A minibinder for an Rrf2 family regulator, step by step

The target is an Rrf2 family transcriptional regulator from Chloroflexota, and the sequence used here may be only one domain of it. Proteins of this family typically bind DNA through a winged helix-turn-helix fold.

Target sequence: MSMQITNQADYALRSMLYIAKYAENQLIPSNIIAEEMQISRIFLSRINSQLVNAGLIRTRRGARGGVMLAKPAADISVYDVVTTIDGPVTLIDCIADPETCPLSPDCPYRSFWEETQSALITRMKAVSLQDLLANTGKVGLGLSSQPVS

The binder is a minibinder, a single chain of 93 residues built mostly from helices.

Starting binder sequence: SPSPEQAEKEEIAAKAVEANPFALAEAVNVPENILDLFDFLLDLNQRAKEKGNKLLEALMEEIEDLLDEYGFTEHEDLVEALKEQVEKFKARQ

The site on the target combines helical residues, among them Ser30, Asn31, Arg41, Ile42, Phe43, Ser45, Arg46, Ser49 and Gln50, with a strand and loop stretch around Thr59, Arg60, Arg61 and Gly62. In character it is a greasy patch centered on Ile42, ringed by small polar groups and several positively charged arginines.

The starting binder meets this surface with two helices and a loop. On its helix 3, Leu35, Phe38, Leu41, Leu42 and Asn45 line up along the target's helical residues, while Asp39 forms a salt bridge with the target's Arg46. On its helix 4, Ile63 and Leu67 cover the target's Ile42, and Glu64 and Asp68 pair with the target's Arg41. The loop after helix 4, from Tyr70 to Glu74, reaches toward the target's Arg61, Thr59 and Ser49. Structures and binding outcomes alike are computer estimates, the outcomes derived from predicted interface scores, and nothing here has been measured.

Each step below changes one or more binder residues and is compared with the running best, which at first is the starting binder.

Step 1 is Leu67Trp, and its predicted effect on binding is neutral. Leu67 sits on helix 4 of the binder, where it touches the target's Ile42 and Ser45. The larger Trp67 keeps both and adds the target's Arg41, but the modelled pose shifts: the binder's Ile63 lets go of the target's Ile42, and its Phe72 lets go of Ser45. A likely reading is that the wider reach of the bigger ring is paid for by those losses. The starting binder stays the running best.

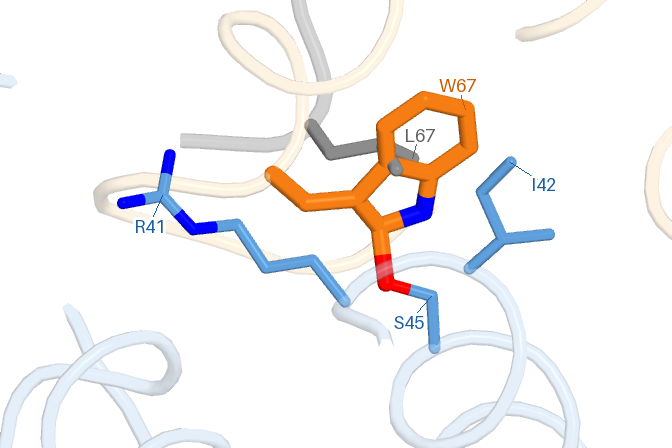
Close-up of Leu67Trp, with the old side chain in gray, the new one in orange and the target's Arg41, Ile42 and Ser45 in blue. The close-ups each come from a single predicted structure, whose polar contacts are dashed; only those that persist from model to model count as bonds in the text.

In step 2, predicted binding strength for the Glu69Thr variant seems far lower than for the running best. Glu69 lies near the end of the binder's helix 4, and its backbone hydrogen bonds with the backbone of the target's Gly62. For Thr69 the model gives no trustworthy placement, so its contacts can't be read. Because the known contact runs through the backbone, it doesn't explain why the side chain matters so much. One possibility is the loss of a negative charge close to the arginines that precede Gly62. The mutation is dropped.

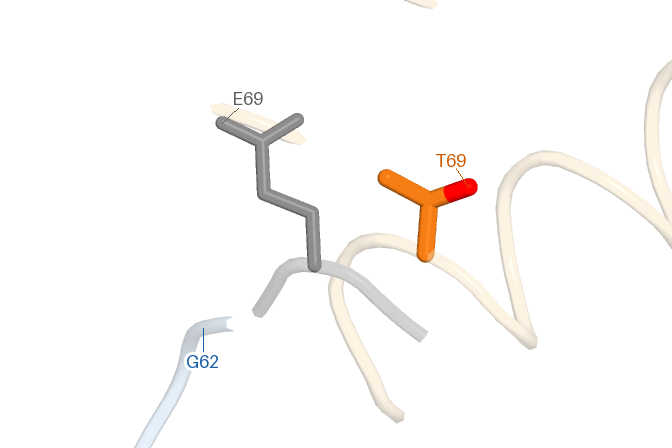
Close-up of Glu69Thr, with the target's Gly62.

Step 3 brings Leu42Phe, and the binder with this mutation is predicted to underperform the running best. Leu42, on helix 3 of the binder, rests against the target's Ile42 and Phe43, a greasy match. Phe42 is greasy too, yet the model can't place it with confidence. The chemistry hardly changes but the size does, so the extra bulk of the ring may be what this spot can't accommodate. The starting binder remains in the lead.

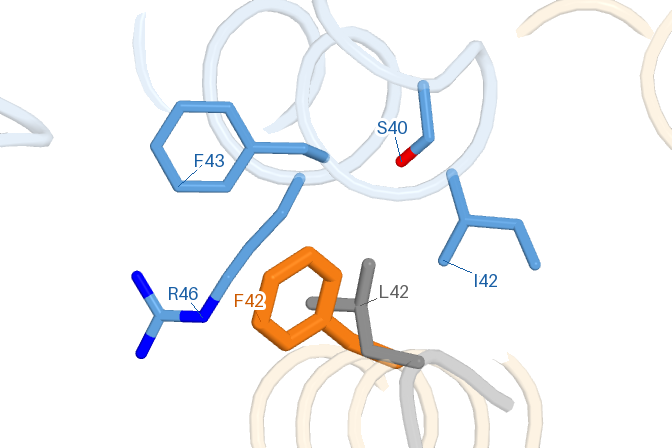
Close-up of Leu42Phe, with the target's Ser40, Ile42, Phe43 and Arg46.

Step 4 is Glu74Asp; relative to the running best, predicted binding deteriorates. Glu74 belongs to the binder's loop and touches the target's Ser49. Asp74 carries the same negative charge on a shorter side chain, and its position in the model is uncertain. With the charge unchanged, the shorter reach is the natural suspect. Glu74 is kept.

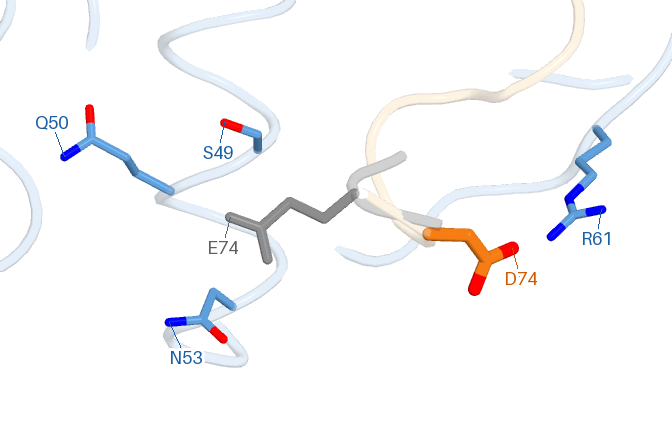
Close-up of Glu74Asp, the variant laid onto the earlier design's pose, with the target's Ser49, Gln50, Asn53 and Arg61.

Against the target, the Leu41Phe variant of step 5 is predicted to perform far worse than the running best. Leu41 is the helix 3 neighbor of Leu42 and sits against the target's Ile42. No reliable arrangement emerges for Phe41. As with Leu42Phe, a greasy side chain gives way to a bulkier greasy one, which again suggests a limit on size. The starting binder still leads.

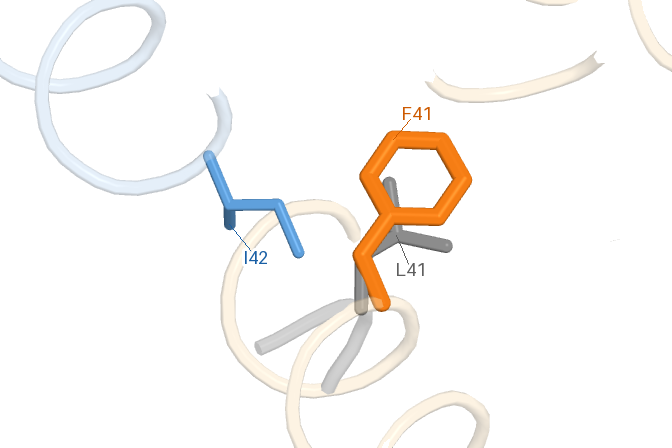
Close-up of Leu41Phe, with the target's Ile42.

In step 6 the binder is changed by Ile34Asn, and what follows for predicted binding is a large enhancement. Residue 34 is on helix 3, but neither Ile34 nor Asn34 holds a steady contact with the target. The differences appear elsewhere on the binder: Phe38 now reaches the target's Ser49, and Glu64 rests against Ile42 and gains a hydrogen bond from its backbone to Arg41. In exchange, Ile63 loses the target's Ile42 and Leu67 loses Ser45. This mixed exchange doesn't account for so large a gain, and the cause stays open. The binder with Asn34 becomes the running best.

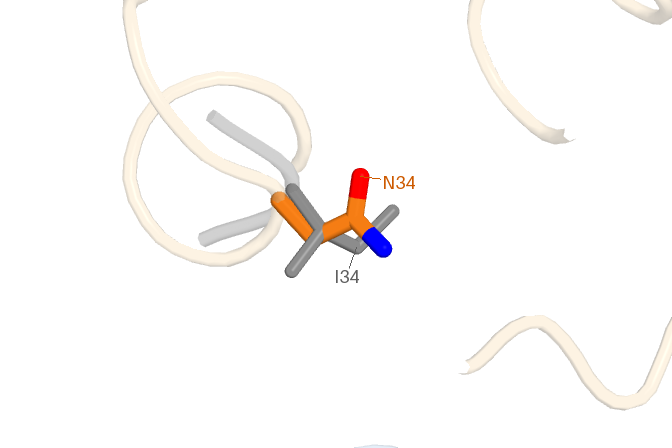
Close-up of Ile34Asn, where no target residue is close enough to be drawn.

Step 7 returns to helix 4 with Leu67Ile, whose effect on binding is predicted to be detrimental. Ile67 still touches the target's Ile42, as Leu67 does. Around it, the binder's Phe38 trades the target's Ser49 for Ile42, Asp68 comes to rest against Arg41, Asn45 loses Ile42, and Glu64 loses its backbone hydrogen bond to Arg41. Leucine and isoleucine are equally greasy and equal in size, so the difference probably lies in shape, since isoleucine branches closer to the backbone. Leu67 stays.

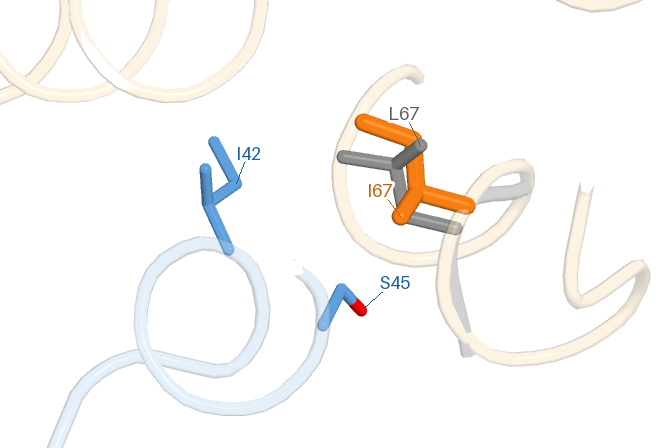
Close-up of Leu67Ile, with the target's Ile42 and Ser45.

Step 8 combines Glu69Leu, Tyr70Asn and Phe72Asn, and predicted binding strength for this variant seems far lower than for the running best. Before the change, Glu69 grazes the target's Arg60, Arg61 and Gly62, Tyr70 lies against Arg61, and the backbone of Phe72 hydrogen bonds to Ser49. Afterward, Leu69 touches the target's Ser30, Asn70 touches Thr59, and Asn72 hydrogen bonds to Thr59. The new contacts replace the old ones without making up for them. Losing an acid and two aromatic rings together may be the problem, but the three mutations can't be separated. None is carried forward.

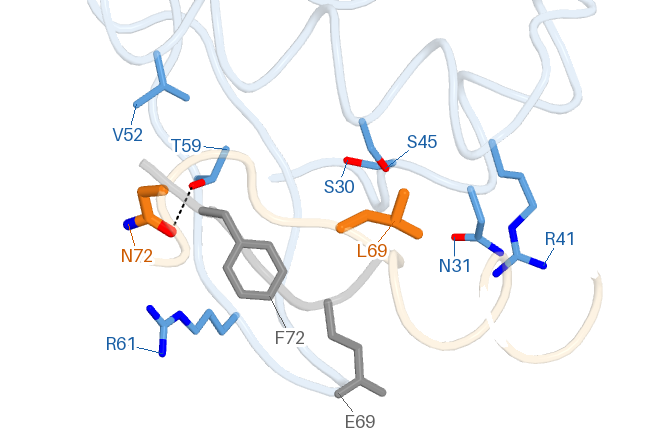
Close-up of Glu69Leu and Phe72Asn, with the target's Ser30, Asn31, Arg41, Ser45, Val52, Thr59 and Arg61.

In step 9 the binder with Glu64Ile, Asp68Lys and Glu69Met is predicted to underperform the running best by a wide margin. All three positions are acids on helix 4. Glu64 rests against the target's Arg41 and Ile42 and forms a salt bridge with Arg41, Asp68 touches Asn31 and also pairs with Arg41, and Glu69 grazes the loop around Gly62. None of the replacements can be placed confidently. Taking negative charge away from an arginine, and adding a positive lysine beside it, should weaken the attraction, though the shares of blame are unknown. The binder with Asn34 remains the running best.

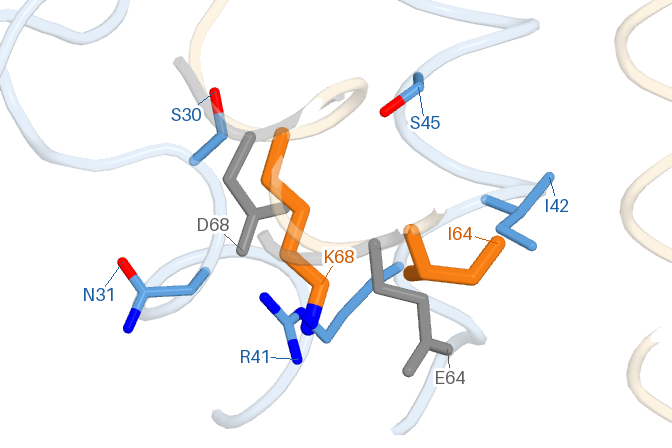
Close-up of Asp68Lys and Glu64Ile, the variant laid onto the earlier design's pose, with the target's Ser30, Asn31, Arg41, Ile42 and Ser45.

Step 10 is Phe38Ala with Leu67Met and Glu69Asp; relative to the running best, predicted binding deteriorates sharply. On helix 3, Phe38 covers the target's Ser45, Arg46 and Ser49. Leu67 touches Ile42, and Glu69 skims the Gly62 loop. The variant has no dependable modelled placement at any of the three sites. Alanine is far smaller than phenylalanine and can't cover the same surface, which is a plausible contributor, but the other two mutations may matter as well. All three are set aside.

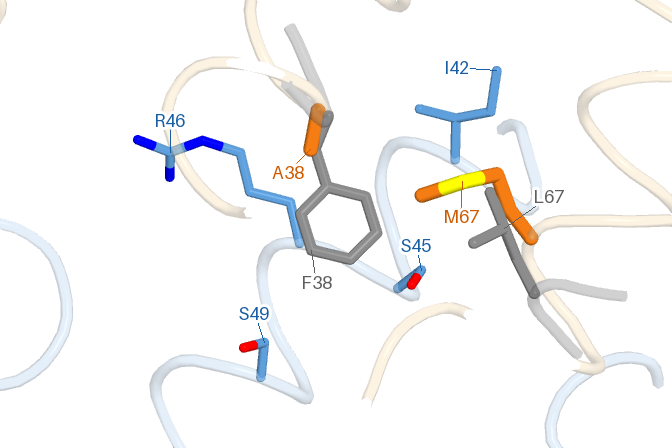
Close-up of Phe38Ala and Leu67Met, with the target's Ile42, Ser45, Arg46 and Ser49.

Against the target, the Ala19Glu variant of step 11 is predicted to perform on par with the running best. Residue 19 is on helix 1 of the binder, and neither the small alanine nor the charged glutamate holds a steady contact with the target. With nothing touched before or after, a flat result is unsurprising. Ala19 is kept.

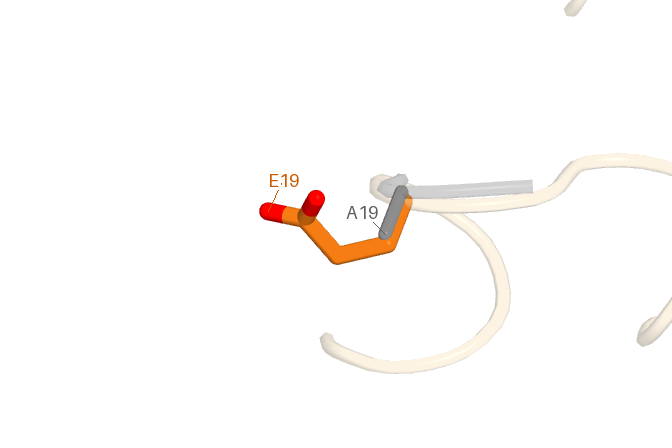
Close-up of Ala19Glu, where no target residue is close enough to be drawn.

In step 12 the binder is changed by Asp65Asn, Tyr70Glu and Gly71Thr, and what follows for predicted binding is a plain enhancement. On helix 4, Asp65 has a salt bridge with the target's Arg41, which Asn65 replaces with a hydrogen bond. In the loop, Tyr70 lies against Arg61; Glu70 does too and adds a salt bridge. Gly71 only grazes the target's Thr59 and Arg61, while Thr71 settles against Asn48, Ser49 and Thr59. Elsewhere on the binder, Glu61 gains a salt bridge with Arg41, Leu67 regains Ser45 and Thr73 reaches Asn53, while Asp39 no longer rests against Arg46 and Glu64 loses its backbone hydrogen bond to Arg41. An acid facing an arginine is a sound pairing and may help, but the gain belongs to the trio. All three join Asn34 in the new running best.

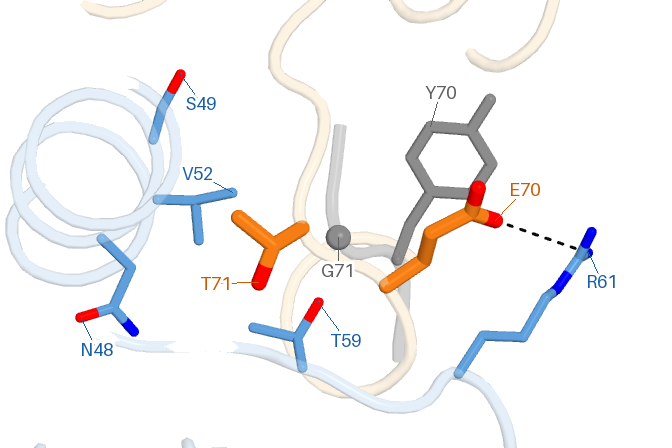
Close-up of Gly71Thr and Tyr70Glu, with the target's Asn48, Ser49, Val52, Thr59 and Arg61.

Step 13 tests Leu35Val, Glu69Arg and Glu70Gln, whose combined effect on binding is predicted to be strongly detrimental. On helix 3, Leu35 covers the target's Arg46 and Gln50, whereas the smaller Val35 only brushes Arg46. Arg69 keeps the backbone hydrogen bond with Gly62 but not the packing against it. Gln70 still touches Arg61 and hydrogen bonds to it, but the salt bridge is gone. Swapping acids for a positive and a neutral residue near the target's arginines probably costs attraction, though the loss can't be divided among the three. The running best is unchanged.

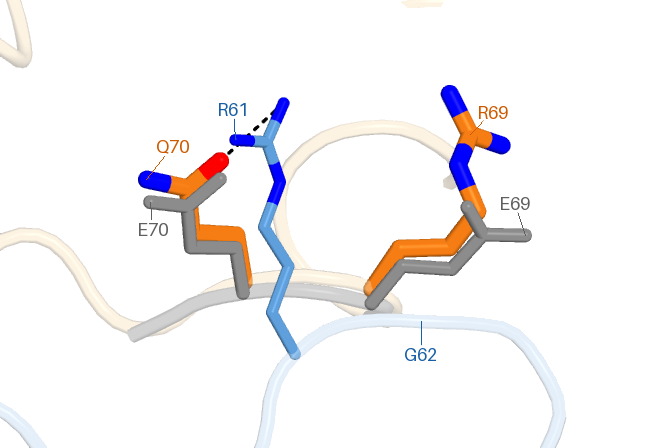
Close-up of Glu69Arg and Glu70Gln, with the target's Arg61 and Gly62.

For step 14, predicted binding strength for the Glu10Ile variant seems level with the running best. Residue 10 is on helix 1, and the switch from a charged side chain to a greasy one happens without steady target contact on either side of the change. Distance from the interface is the simplest explanation. Glu10 stays.

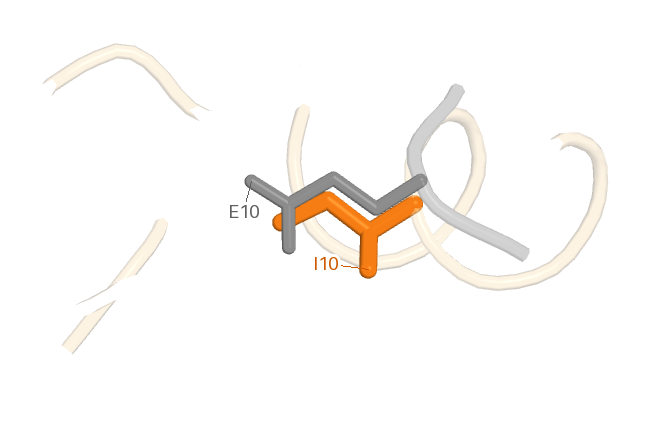
Close-up of Glu10Ile, where no target residue is close enough to be drawn.

In step 15 the binder with Asn29Glu, Leu42Gly and Lys88Glu is predicted to match the running best. Residues 29, on helix 2, and 88, on helix 5, make no steady target contact in either form. Residue 42 is different: Leu42 rests against the target's Ile42 and Phe43, while Gly42, with no side chain to offer, just grazes Ile42. The binder's Leu67 also loses Ile42, and Asp39 regains its contact with Arg46. That these losses leave the prediction level is not something the contacts explain. The mutations aren't adopted.

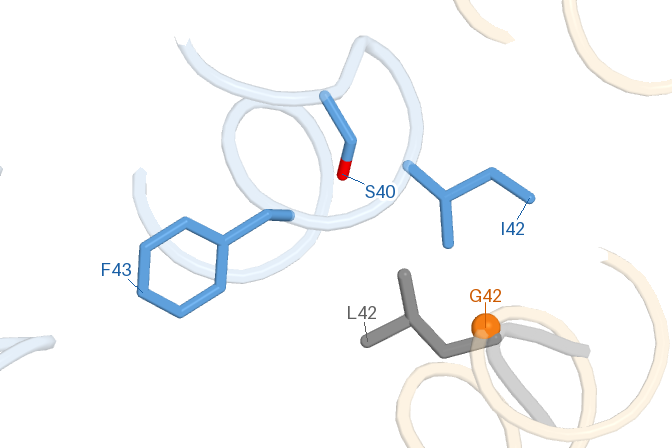
Close-up of Leu42Gly, with the target's Ser40, Ile42 and Phe43.

Step 16 is Pro21Val with Asn29Glu and Thr71Val; relative to the running best, predicted binding deteriorates greatly. Pro21 and Asn29, both on helix 2, have no steady target contact, while Thr71 in the loop touches the target's Asn48, Ser49 and Thr59. The model can't settle on a position for any of the new residues. Valine is about the size of threonine but lacks its hydroxyl, which may suit these polar neighbors less well. Asn29Glu was also part of the level result in step 15, so it looks a less likely culprit, but Pro21Val and Thr71Val can't be told apart. Thr71 is retained.

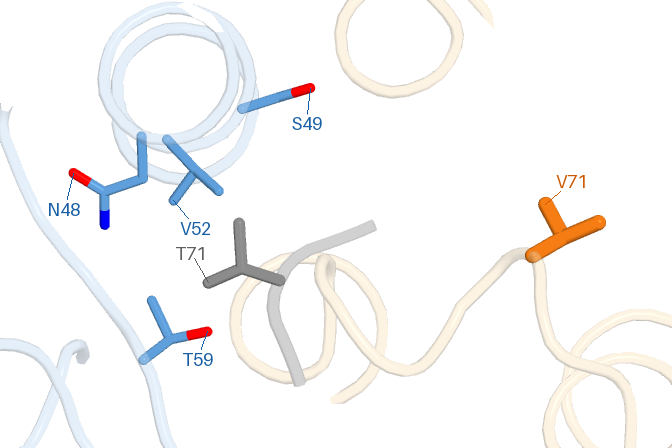
Close-up of Thr71Val, the variant laid onto the earlier design's pose, with the target's Asn48, Ser49, Val52 and Thr59.

Against the target, the Lys88Glu variant of step 17 is predicted to perform on par with the running best. This reverses a charge on helix 5, yet neither Lys88 nor Glu88 has a steady contact with the target. The site is probably too remote for the charge to count. Lys88 stays in place.

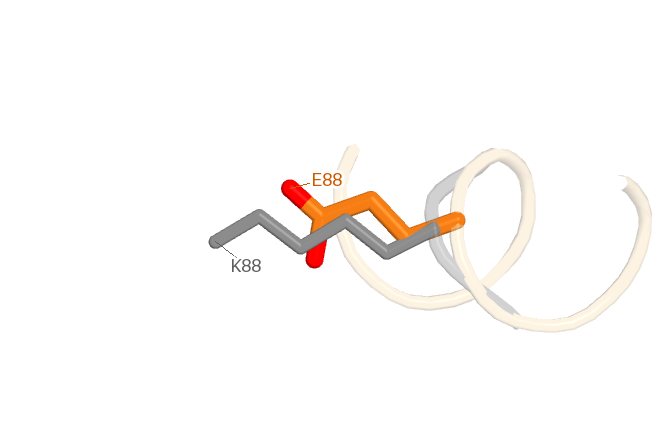
Close-up of Lys88Glu, where no target residue is close enough to be drawn.

In step 18 the binder is changed by Gln46Ala, and what follows for predicted binding is no net effect. Gln46 is on helix 3, the helix that supplies much of the interface, but this residue has no steady target contact, and neither does Ala46. Trimming a side chain that isn't engaged would be expected to change little. Gln46 is kept.

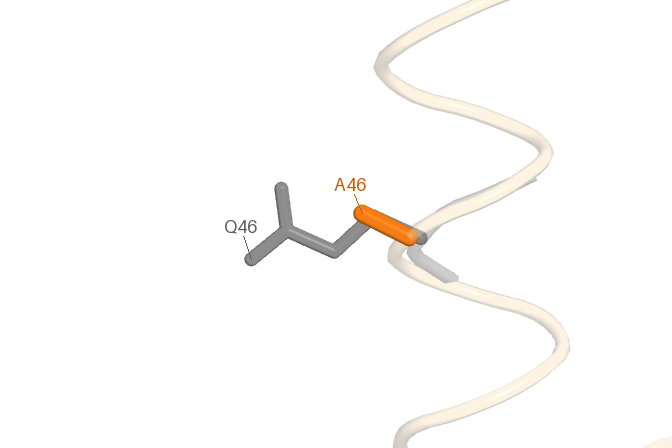
Close-up of Gln46Ala, where no target residue is close enough to be drawn.

The overall best is therefore the binder from step 12, which carries Ile34Asn, Asp65Asn, Tyr70Glu and Gly71Thr. It is predicted to bind far better than the starting binder.

Final binder sequence: SPSPEQAEKEEIAAKAVEANPFALAEAVNVPENNLDLFDFLLDLNQRAKEKGNKLLEALMEEIENLLDEETFTEHEDLVEALKEQVEKFKARQ

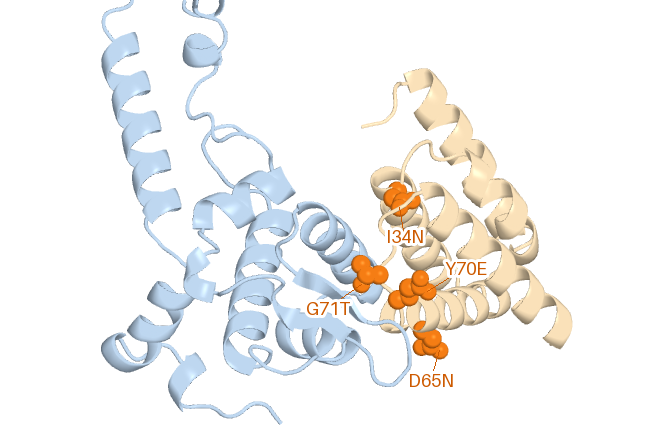
The whole final complex, with the target in pale blue, the binder in pale orange and the side chains that differ from the start as orange spheres.

What does this target want from a binder? The predictions favor greasy side chains of the right size over the target's Ile42. Leucine serves at binder positions 41 and 42, and phenylalanine is worse at both. Position 42 isn't simply a matter of filling space, though, since glycine held level there alongside two other mutations. At position 67, leucine and tryptophan come out alike while isoleucine is worse, so shape seems to count as well as size. Phe38 and Leu35 cover the stretch from Ser45 to Gln50, and the smaller residues tried there appeared only in combinations that fell far behind.

Around that core, the predictions favor acids facing the target's arginines: Asp39 toward Arg46, Glu61, Glu64 and Asp68 toward Arg41, and Glu70 toward Arg61. Asn65 shows that a neutral hydrogen-bonding residue can also sit by Arg41, at least in the company of the other changes from step 12. Glu69 deserves the most caution. Threonine alone is far worse there, and every combination that replaced it, even with aspartate, also fell far behind. In the loop, Glu74 is preferred to the shorter aspartate, and Thr71 offers a small, partly polar surface to Asn48, Ser49 and Thr59.

The things to avoid are oversized rings at positions 41 and 42, positive charge near the arginines, and casual changes at Glu69. Positions 10, 19, 46 and 88 make no steady contact and seem indifferent to the mutations tried. Ile34Asn is the reminder not to ignore such sites altogether: it touches nothing on the target, yet it brings a large predicted gain that the contacts leave unexplained.